# Mutating an antibody Fv against a transglycosylase SLT domain-containing protein

The target is a transglycosylase SLT domain-containing protein from Rhodospirillales: MMILYLKCMLAVAAATSLPPRVLPVIQAIEGGRVGMARADANGTEDLGVMQVNSLWLPALAARAMLTEGETRQRLINDPCFNIAAAALILRTYLAETHGALLPAIGDYHSHTPALNAAYLAQAEQTAARLFNTPDR

The starting Fv, with VH and VL each numbered sequentially: VH: EVQLVQSGAEVKKPGESLKISCKGSGYKSKDYAFGWVRQMPGKGLEWMGIINLLNSGTRYSPSFQGQVTISADKSISTAYLQWSSLKASDTAMYYCARHNLTFGISWIFDYWGQGTLVTVSS VL: QSVLTQPPSVSGAPGQRVTISCTGSSSNIGRGNIVHWYQQLPGTAPKLLIVGNSYRPSGVPDRFSGSKSGTSASLAITGLQSEDEADYYCQSYDSSLSGGVFGGGTKLTVL

The two are predicted to dock like this:
């Protein structure tokens, strides 16, 4: 069980005040890779290592000093940029949940209660697999 | 060693043009942008705008859109702030600051120039 | 007129604790945007003091700390020293202005 992009995830977590284990768990569940762009049925895409949804392109582009097209390409091909974008999205959900971390993690996937709850259960199992191994 | 070195102080009259500079050194410029920040006498910091040296893209604060021009010369890692016609109200200290494009989403200004004092009076 | 509101001044005696507030809105701090703090010593350029709400860069004493709740952020300075006398600015991204906005600044006086 390798934690992909660990140096970047730690740097991003520190800069965004997230617990260091959150981003690796989300990445493991989402299963994204460099170069990946997955179309959704609603006309959006999930992009790169954290599967950042293309609905965020206008907001991310404004922050990054890039066009939406440049932002899309960096989300697909630059894992550290992608992880930083995912952290921003999670900070936005933390504001909506008034600092409640687990609901914010669930919101990363879905605001639908059943899908949110399923994602949280998977996140708990993934965290145990990544961090609670017998050889810890 | 990261350094941002700004051009020297300027004393100007209303209506004159001016271009001040900020040169960065000690880092690879492709991952960074330059921001400009105004500080009027006795007042706080105001973000004016920013330029991405890689794509020459600019972003201005709405208060400064059309009031100044931000530009760059990539070959010498230098950003510029320019007025076509100065006003007495432009009297201020002007800082440049570095912005990390990889973490640009968080809008960190991690290194600052020493400042350029611009005085506009008759 | 700053988008982020700070008290104009605070004061404290050596060794005491002071706090500096930074109050924003739903378009900046309240949207989940990260808060940074800058210190400007008299006659000098600002320097980065607190990164990402609470992270201290190398060289910043651990008596400086930051926090955030709701639409507000706070800088705390414990064990106050005379060299802490400076102006302090908060900063956050503002989505309505599409850029970084600074607080109005707080002058800290050490008594």
């Amino acid at each position: 069980m390798m934690i992909l992009y660990l140096k970047c995830m730690l740097a991003v977590a520190a800069a965004t005040s997230l617990p260091p284990r959150v981003l690796p768990v989300i990445q493991a569940i989402e299963g994204g890779r460099v170069g990946m762009a997955r179309a959704d049925a609603n006309g959006t895409e999930d992009l790169g290592v954290m599967q950042v949804n293309s609905l965020w392109l206008p907001a991310l582009a404004a922050r990054a000093m890039l066009t939406e097209g440049e932002t899309r390409q960096r989300l697909i091909n630059d894992p550290c940029f992608n992880i930083a974008a995912a952290a921003l999205i999670l900070r936005t959900y933390l504001a909506e949940t008034h600092g409640a971390l687990l609901p914010a993690i669930g919101d990363y996937h879905s605001h639908t209660p059943a899908l949110n709850a399923a994602y949280l259960a998977q996140a708990e199992q993934t965290a145990a697999r990544l961090f609670n191994t017998p050889d810890r | 060693e990261v350094q941002l070195v700004q051009s020297g102080a300027e004393v100007k009259k209303p209506g004159e043009s001016l271009k001040i500079s900020c040169k960065g050194s000690g880092y690879k410029s492709k991952d960074y942008a330059f921001g400009w920040v105004r500080q009027m006498p006795g007042k706080g910091l105001e973000w004016m705008g920013i330029i991405n040296l890689l794509n020459s893209g600019t972003r201005y604060s709405p208060s400064f859109q059309g009031q100044v021009t931000i530009s760059a010369d990539k070959s010498i890692s230098t950003a510029y702030l320019q007025w076509s016609s100065l006003k007495a109200s432009d009297t201020a200290m002007y800082y440049c600051a570095r912005h990390n494009l990889t973490f640009g989403i968080s809008w960190i200004f991690d290194y600052w120039g020493q400042g350029t004092l611009v005085t506009v009076s008759s | 007129q700053s988008v982020l509101t700070q008290p104009p001044s605070v004061s404290g005696a050596p060794g005491q604790r002071v706090t500096i507030s930074c109050t924003g809105s739903s378009s900046n701090i309240g949207r989940g945007n990260i808060v940074h703090w800058y210190q400007q010593l008299p006659g000098t350029a600002p320097k980065l003091l607190i990164v990402g709400n609470s992270y201290r860069p190398s060289g910043v004493p651990d008596r400086f700390s930051g926090s955030k709740s709701g639409t507000s952020a706070s800088l705390a300075i414990t064990g106050l020293q005379s060299e802490d006398e400076a102006d302090y600015y908060c900063q956050s991204y503002d989505s309505s202005l599409s850029g970084g906005v600074f607080g109005g600044g707080t002058k800290l006086t050490v008594l």

All structures and binding outcomes here are a model's predictions, and none has been measured in an experiment.

Round 1. Q: What does VL G100V, which adds a branched side chain to CDR-L3, do? A: Predicted affinity hardly changes, so the starting design remains the baseline, the best design so far. Neither glycine nor valine keeps a steady hold on the target here.

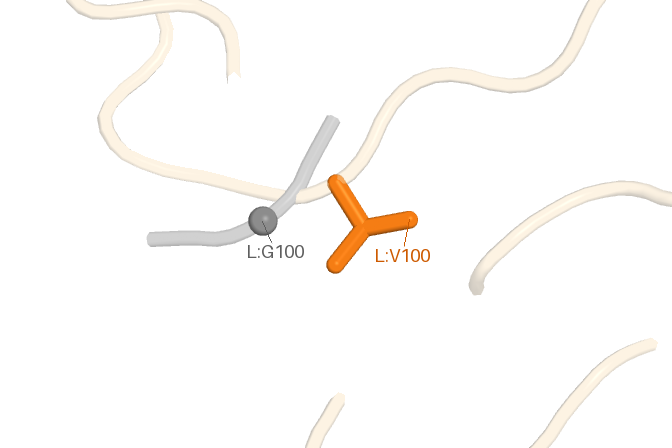
VL G100V, with the old side chain gray and the new one orange; target residues, blue in close-ups, are too distant to appear. These views use one predicted model apiece and draw its polar contacts as dashes; the text follows the consensus of the predictions, so the two can differ.

Round 2. Q: How does VL N33D, an amide-to-acid mutation in CDR-L1, fare? A: It comes out about level in the prediction and is not kept. VL Asn33 hydrogen-bonds to target Arg63, and aspartate turns that link into a salt bridge. The cost of stripping water from the new charge may offset the added attraction.

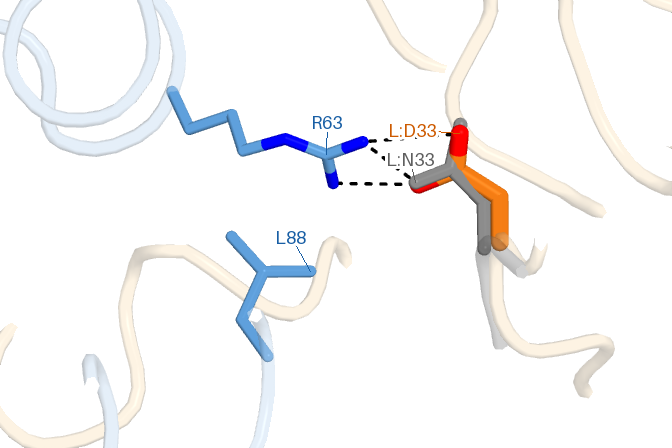
VL N33D beside target Arg63 and Leu88.

Round 3. Q: What follows from VH N55M in CDR-H2? A: It is expected to reduce affinity sharply and is dropped. VH Asn55 hydrogen-bonds to target Glu70, a bond that methionine's side chain cannot donate. That loss may matter, but the mutant cannot be placed reliably on the target, so its contacts are unknown.

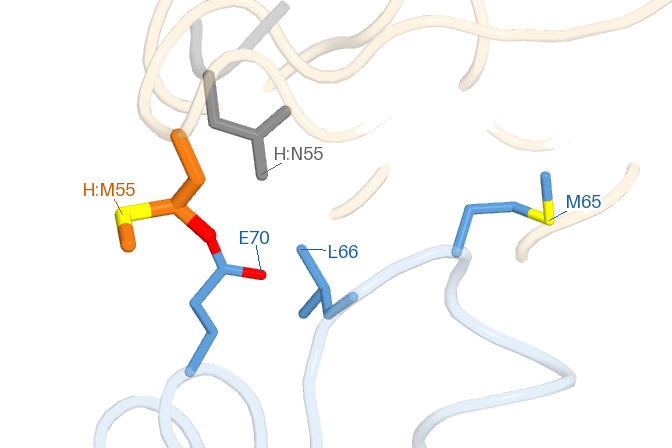
VH N55M with target Met65, Leu66 and Glu70.

Round 4. Q: VH G57R puts a long, positive side chain in CDR-H2. What happens? A: It comes out far ahead in the prediction and becomes the baseline. Glycine only grazes target Met65, whereas arginine forms a salt bridge with target Glu70. VH Asn55 trades its bond to that glutamate for one to the backbone of target Met65, and VH Asn52 settles against the same methionine. The charge pair and the rearrangement around it probably both contribute.

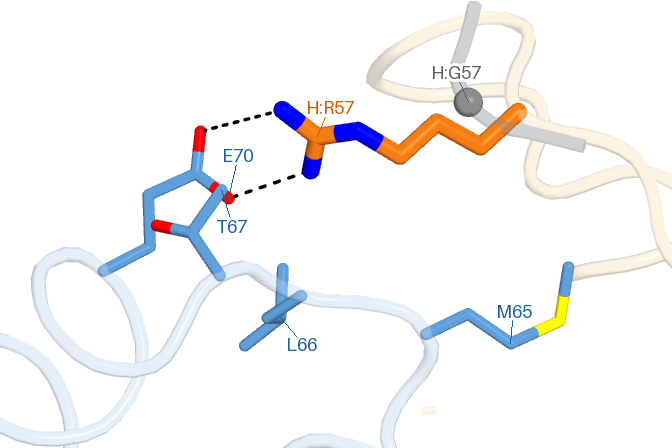
VH G57R with target Met65, Leu66, Thr67 and Glu70.

Round 5. Q: What is the effect of removing a CDR-L1 charge with VL R31N? A: It is expected neither to help nor to hurt, and the baseline stands. The arginine only brushes target Arg63, Arg91, Thr92 and Ala95. Asparagine still brushes the last two, so little seems to be given up.

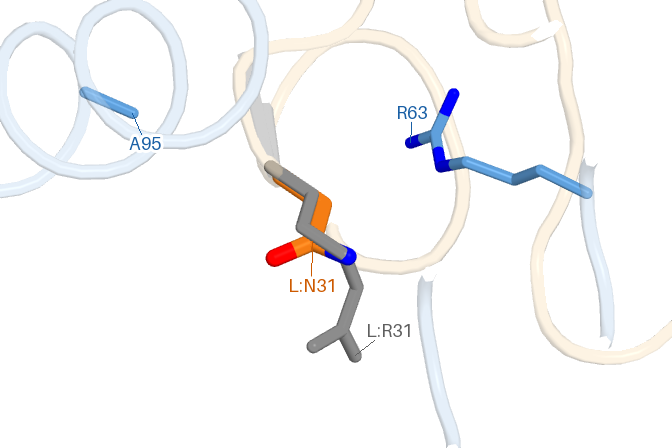
VL R31N near target Arg63 and Ala95.

Round 6. Q: How does the CDR-H2 charge reversal VH R57E compare? A: It falls far behind in the prediction, and arginine stays. Glutamate cannot replace the salt bridge to target Glu70 and would probably repel that residue, although no dependable model of the complex emerges to show this.

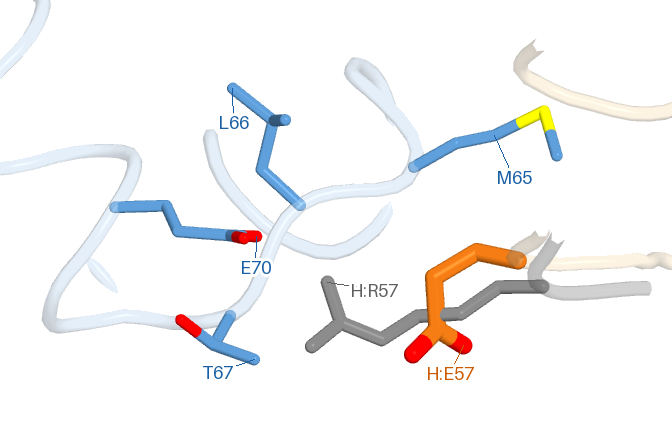
VH R57E with target Met65, Leu66, Thr67 and Glu70.

Round 7. Q: What about VH N55I, a branched hydrophobic residue in CDR-H2? A: This mutation is expected to hurt and is set aside. Isoleucine rests against target Leu66 and Glu70 but gives up the hydrogen bond to the target Met65 backbone. The salt bridge from VH Asp31 to target Arg74 also goes, as does the packing of VH Asn52 against target Met65 and of VL Ile34 against target Arg91. Together with round 3, this suggests that the position needs a small hydrogen-bonding side chain.

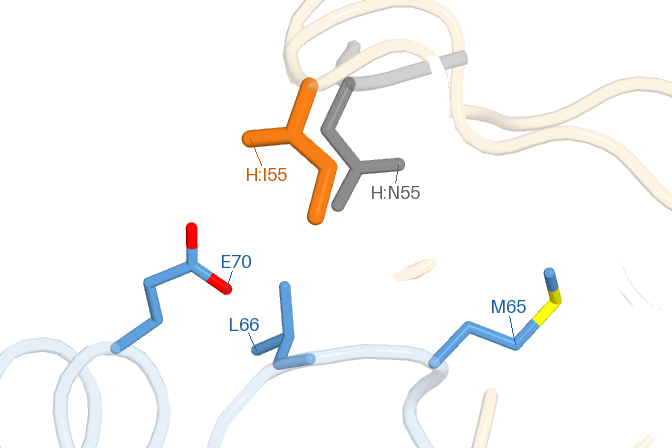
VH N55I beside target Met65, Leu66 and Glu70.

Round 8. Q: How does CDR-H3 respond to VH T102P? A: Proline is expected to reduce affinity, so threonine remains. Threonine lightly touches target Arg74, Cys80, Phe81 and Ala84, while proline reaches only the last. VH Asn52 loses its packing against target Met65, though the VL Gly52 backbone gains a hydrogen bond to target Ser17. The rigid ring may bend the loop unfavorably.

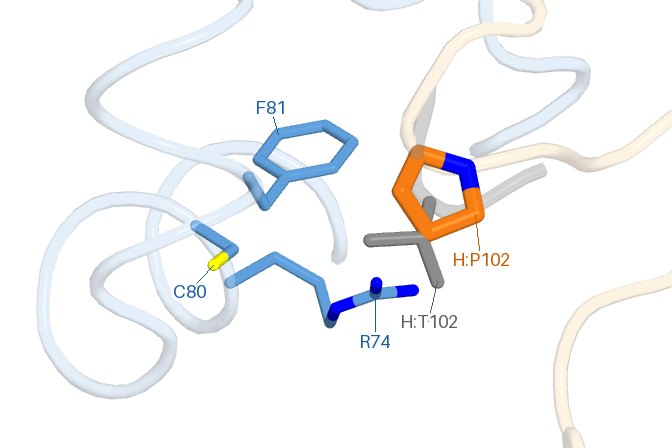
VH T102P with target Arg74, Cys80 and Phe81.

Round 9. Q: What does the shorter side chain of VH R59H do in CDR-H2? A: It comes out behind in the prediction and is discarded. Arginine hydrogen-bonds to the backbone of target Ala62 and lies against target Met65. Histidine merely grazes the methionine, apparently lacking the reach. VH Trp107 also loses its bond to the target Arg63 backbone, while VL Gly52 gains one to target Ser17.

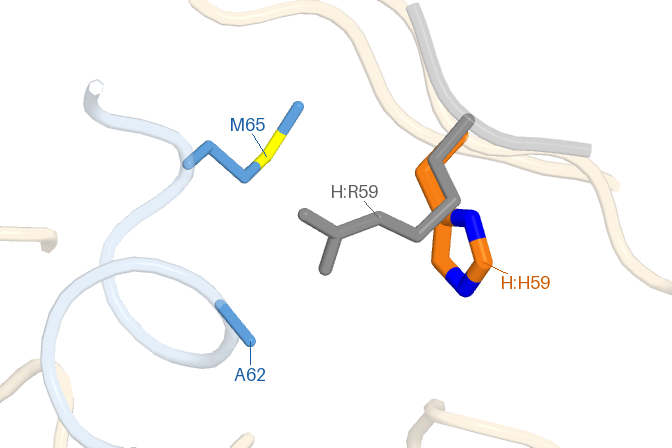
VH R59H near target Ala62 and Met65.

Round 10. Q: VL N33Y brings an aromatic ring into CDR-L1. What is the result? A: It is expected to hurt badly, and asparagine is retained. The baseline has a hydrogen bond to target Arg63 here, whereas the mutant yields no trustworthy binding arrangement. Since the similarly sized aspartate is tolerated, tyrosine's bulk is the likely problem.

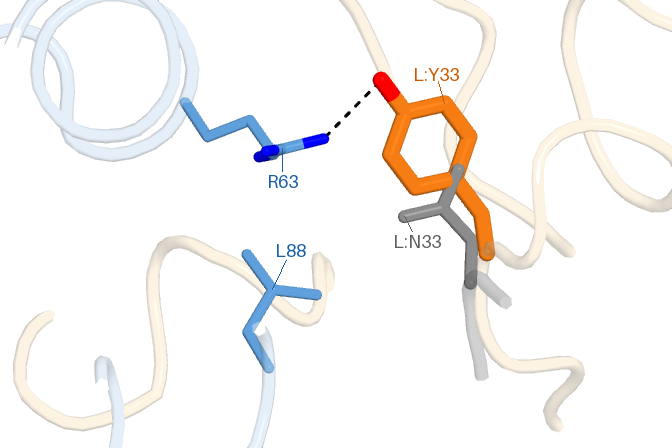
VL N33Y with target Arg63 and Leu88.

Round 11. Q: Where does VH W107T in CDR-H3 leave the design? A: It is behind in the prediction, so the baseline holds. Tryptophan hydrogen-bonds to the backbone of target Arg63. Threonine makes no lasting contact, presumably because its hydroxyl cannot reach as far as the indole NH.

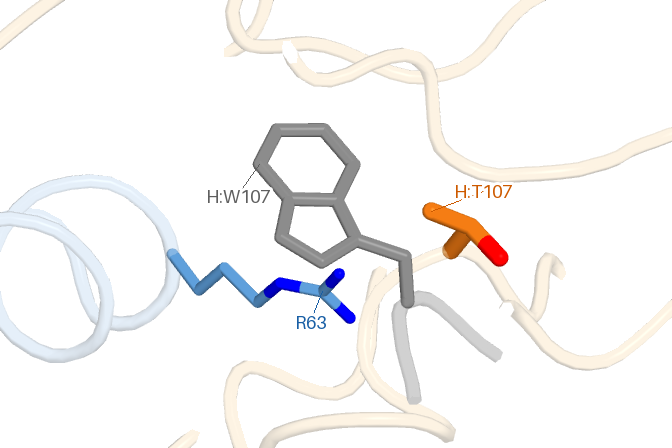
VH W107T beside target Arg63.

Round 12. Q: What comes of VH I50F, which exchanges hydrophobic residues in CDR-H2? A: It is expected to reduce affinity and is not adopted. Both side chains sit against target Met65, and VH Trp107 even gains packing against target Arg63. The contacts do not explain the decline.

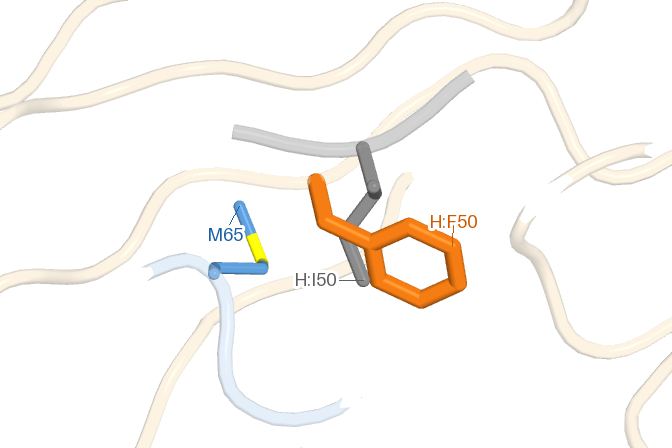
VH I50F beside target Met65.

Round 13. Q: How does VL I34L, a swap of isomers in CDR-L1, turn out? A: Leucine is expected to enhance affinity and joins the baseline. Like isoleucine, it nestles against target Thr16 and Arg91. The difference appears in CDR-L2, where VL Ser54 and the VL Gly52 backbone gain hydrogen bonds to target Ser17. The altered branching may let that loop sit better.

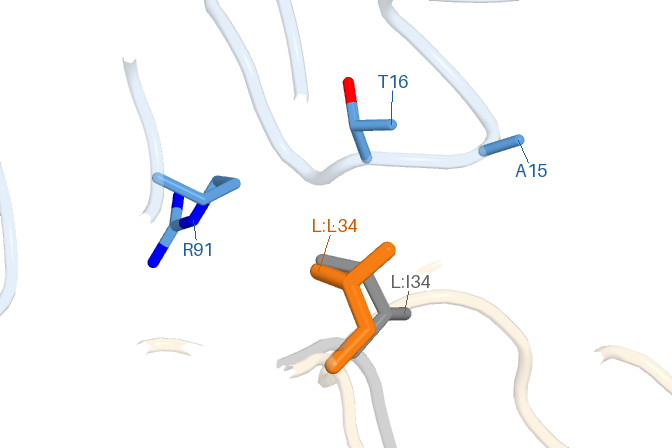
VL I34L with target Ala15, Thr16 and Arg91.

Round 14. Q: What does VH R59P do in CDR-H2? A: It is expected to hurt, and arginine stays. Proline keeps contact with target Met65, and VH Phe103 gains packing against target Ala84, but the hydrogen bond to the target Ala62 backbone disappears. Histidine loses that bond too, which points to its importance.

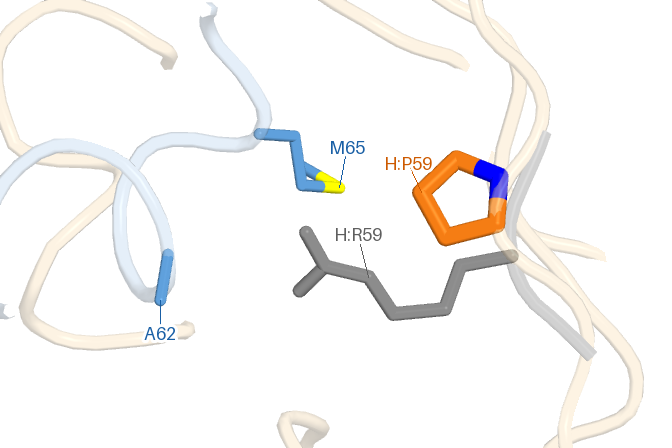
VH R59P near target Ala62 and Met65.

Round 15. Q: VL S95D adds a negative charge to CDR-L3. How does it fare? A: It comes out ahead in the prediction and is carried forward. Serine has no stable partner on the target, while aspartate forms a salt bridge with target Arg63. Unlike VL N33D, this adds a link where there was none, which may explain the different outcomes.

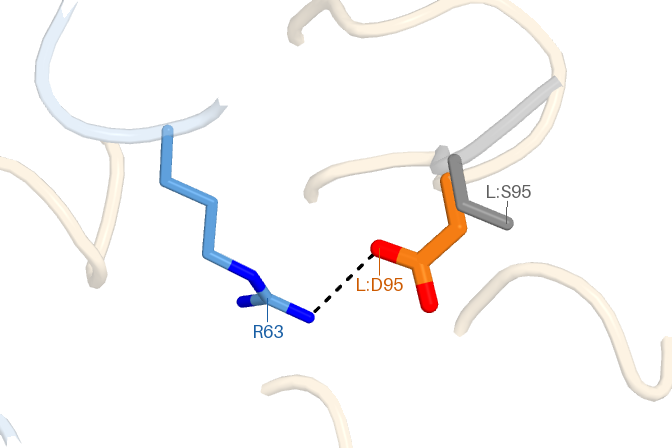
VL S95D beside target Arg63.

Round 16. Q: What happens when VL R31D reverses a charge in CDR-L1? A: The mutation is expected to reduce affinity and is left out. Aspartate loses arginine's faint contacts with target Arg63 and Arg91 and keeps those with target Thr92 and Ala95. Asparagine does the same without penalty on an earlier baseline, so the contacts leave this result unexplained.

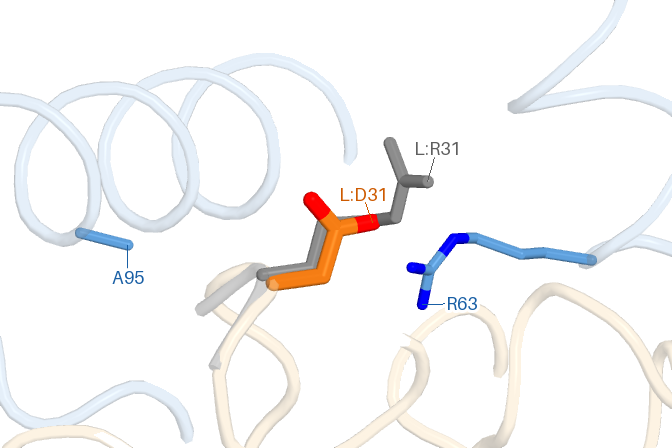
VL R31D near target Arg63 and Ala95.

Round 17. Q: How does the framework mutation VL V51I compare? A: The prediction is roughly a tie, and valine remains. Both residues lean on target Ala15, and the extra carbon finds no new partner.

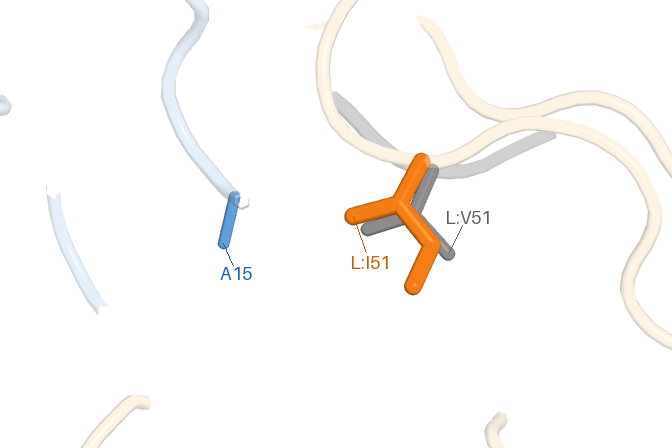
VL V51I beside target Ala15.

The best design overall carries VH G57R and VL I34L/S95D, and it comes out far ahead of the start in the prediction, with a confidently modelled interface. Its sequence: VH: EVQLVQSGAEVKKPGESLKISCKGSGYKSKDYAFGWVRQMPGKGLEWMGIINLLNSRTRYSPSFQGQVTISADKSISTAYLQWSSLKASDTAMYYCARHNLTFGISWIFDYWGQGTLVTVSS VL: QSVLTQPPSVSGAPGQRVTISCTGSSSNIGRGNLVHWYQQLPGTAPKLLIVGNSYRPSGVPDRFSGSKSGTSASLAITGLQSEDEADYYCQSYDDSLSGGVFGGGTKLTVL

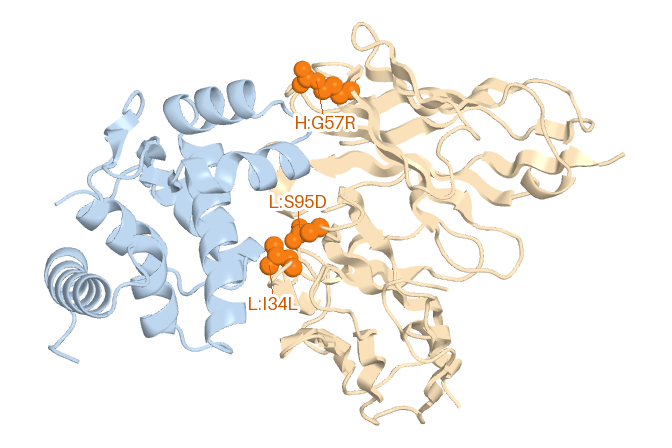
The final complex, with the target pale blue, the binder pale orange and side chains that differ from the start as orange spheres.

The predictions favor a binder that complements the target's charges, with arginine at VH 57 for target Glu70 and aspartate at VL 95 for target Arg63. They also favor side chains that can donate hydrogen bonds to the target backbone: compact VH Asn55 to Met65, long VH Arg59 to Ala62 and VH Trp107 to Arg63. VL 33 is best kept small and polar.

Among hydrophobic contacts, shape appears to count. Isoleucine is preferred to phenylalanine at VH 50, against target Met65, and leucine to isoleucine at VL 34, against target Thr16 and Arg91. In the final model, VH Phe103 and Ile105 also lie on the target's helices and VH Asp31 pairs with target Arg74, though no round tests them.

The predictions argue most strongly against an acid at VH 57, methionine at VH 55 and tyrosine at VL 33. They also disfavor isoleucine at VH 55, shorter side chains at VH 59 or 107, proline at VH 102 and aspartate at VL 31.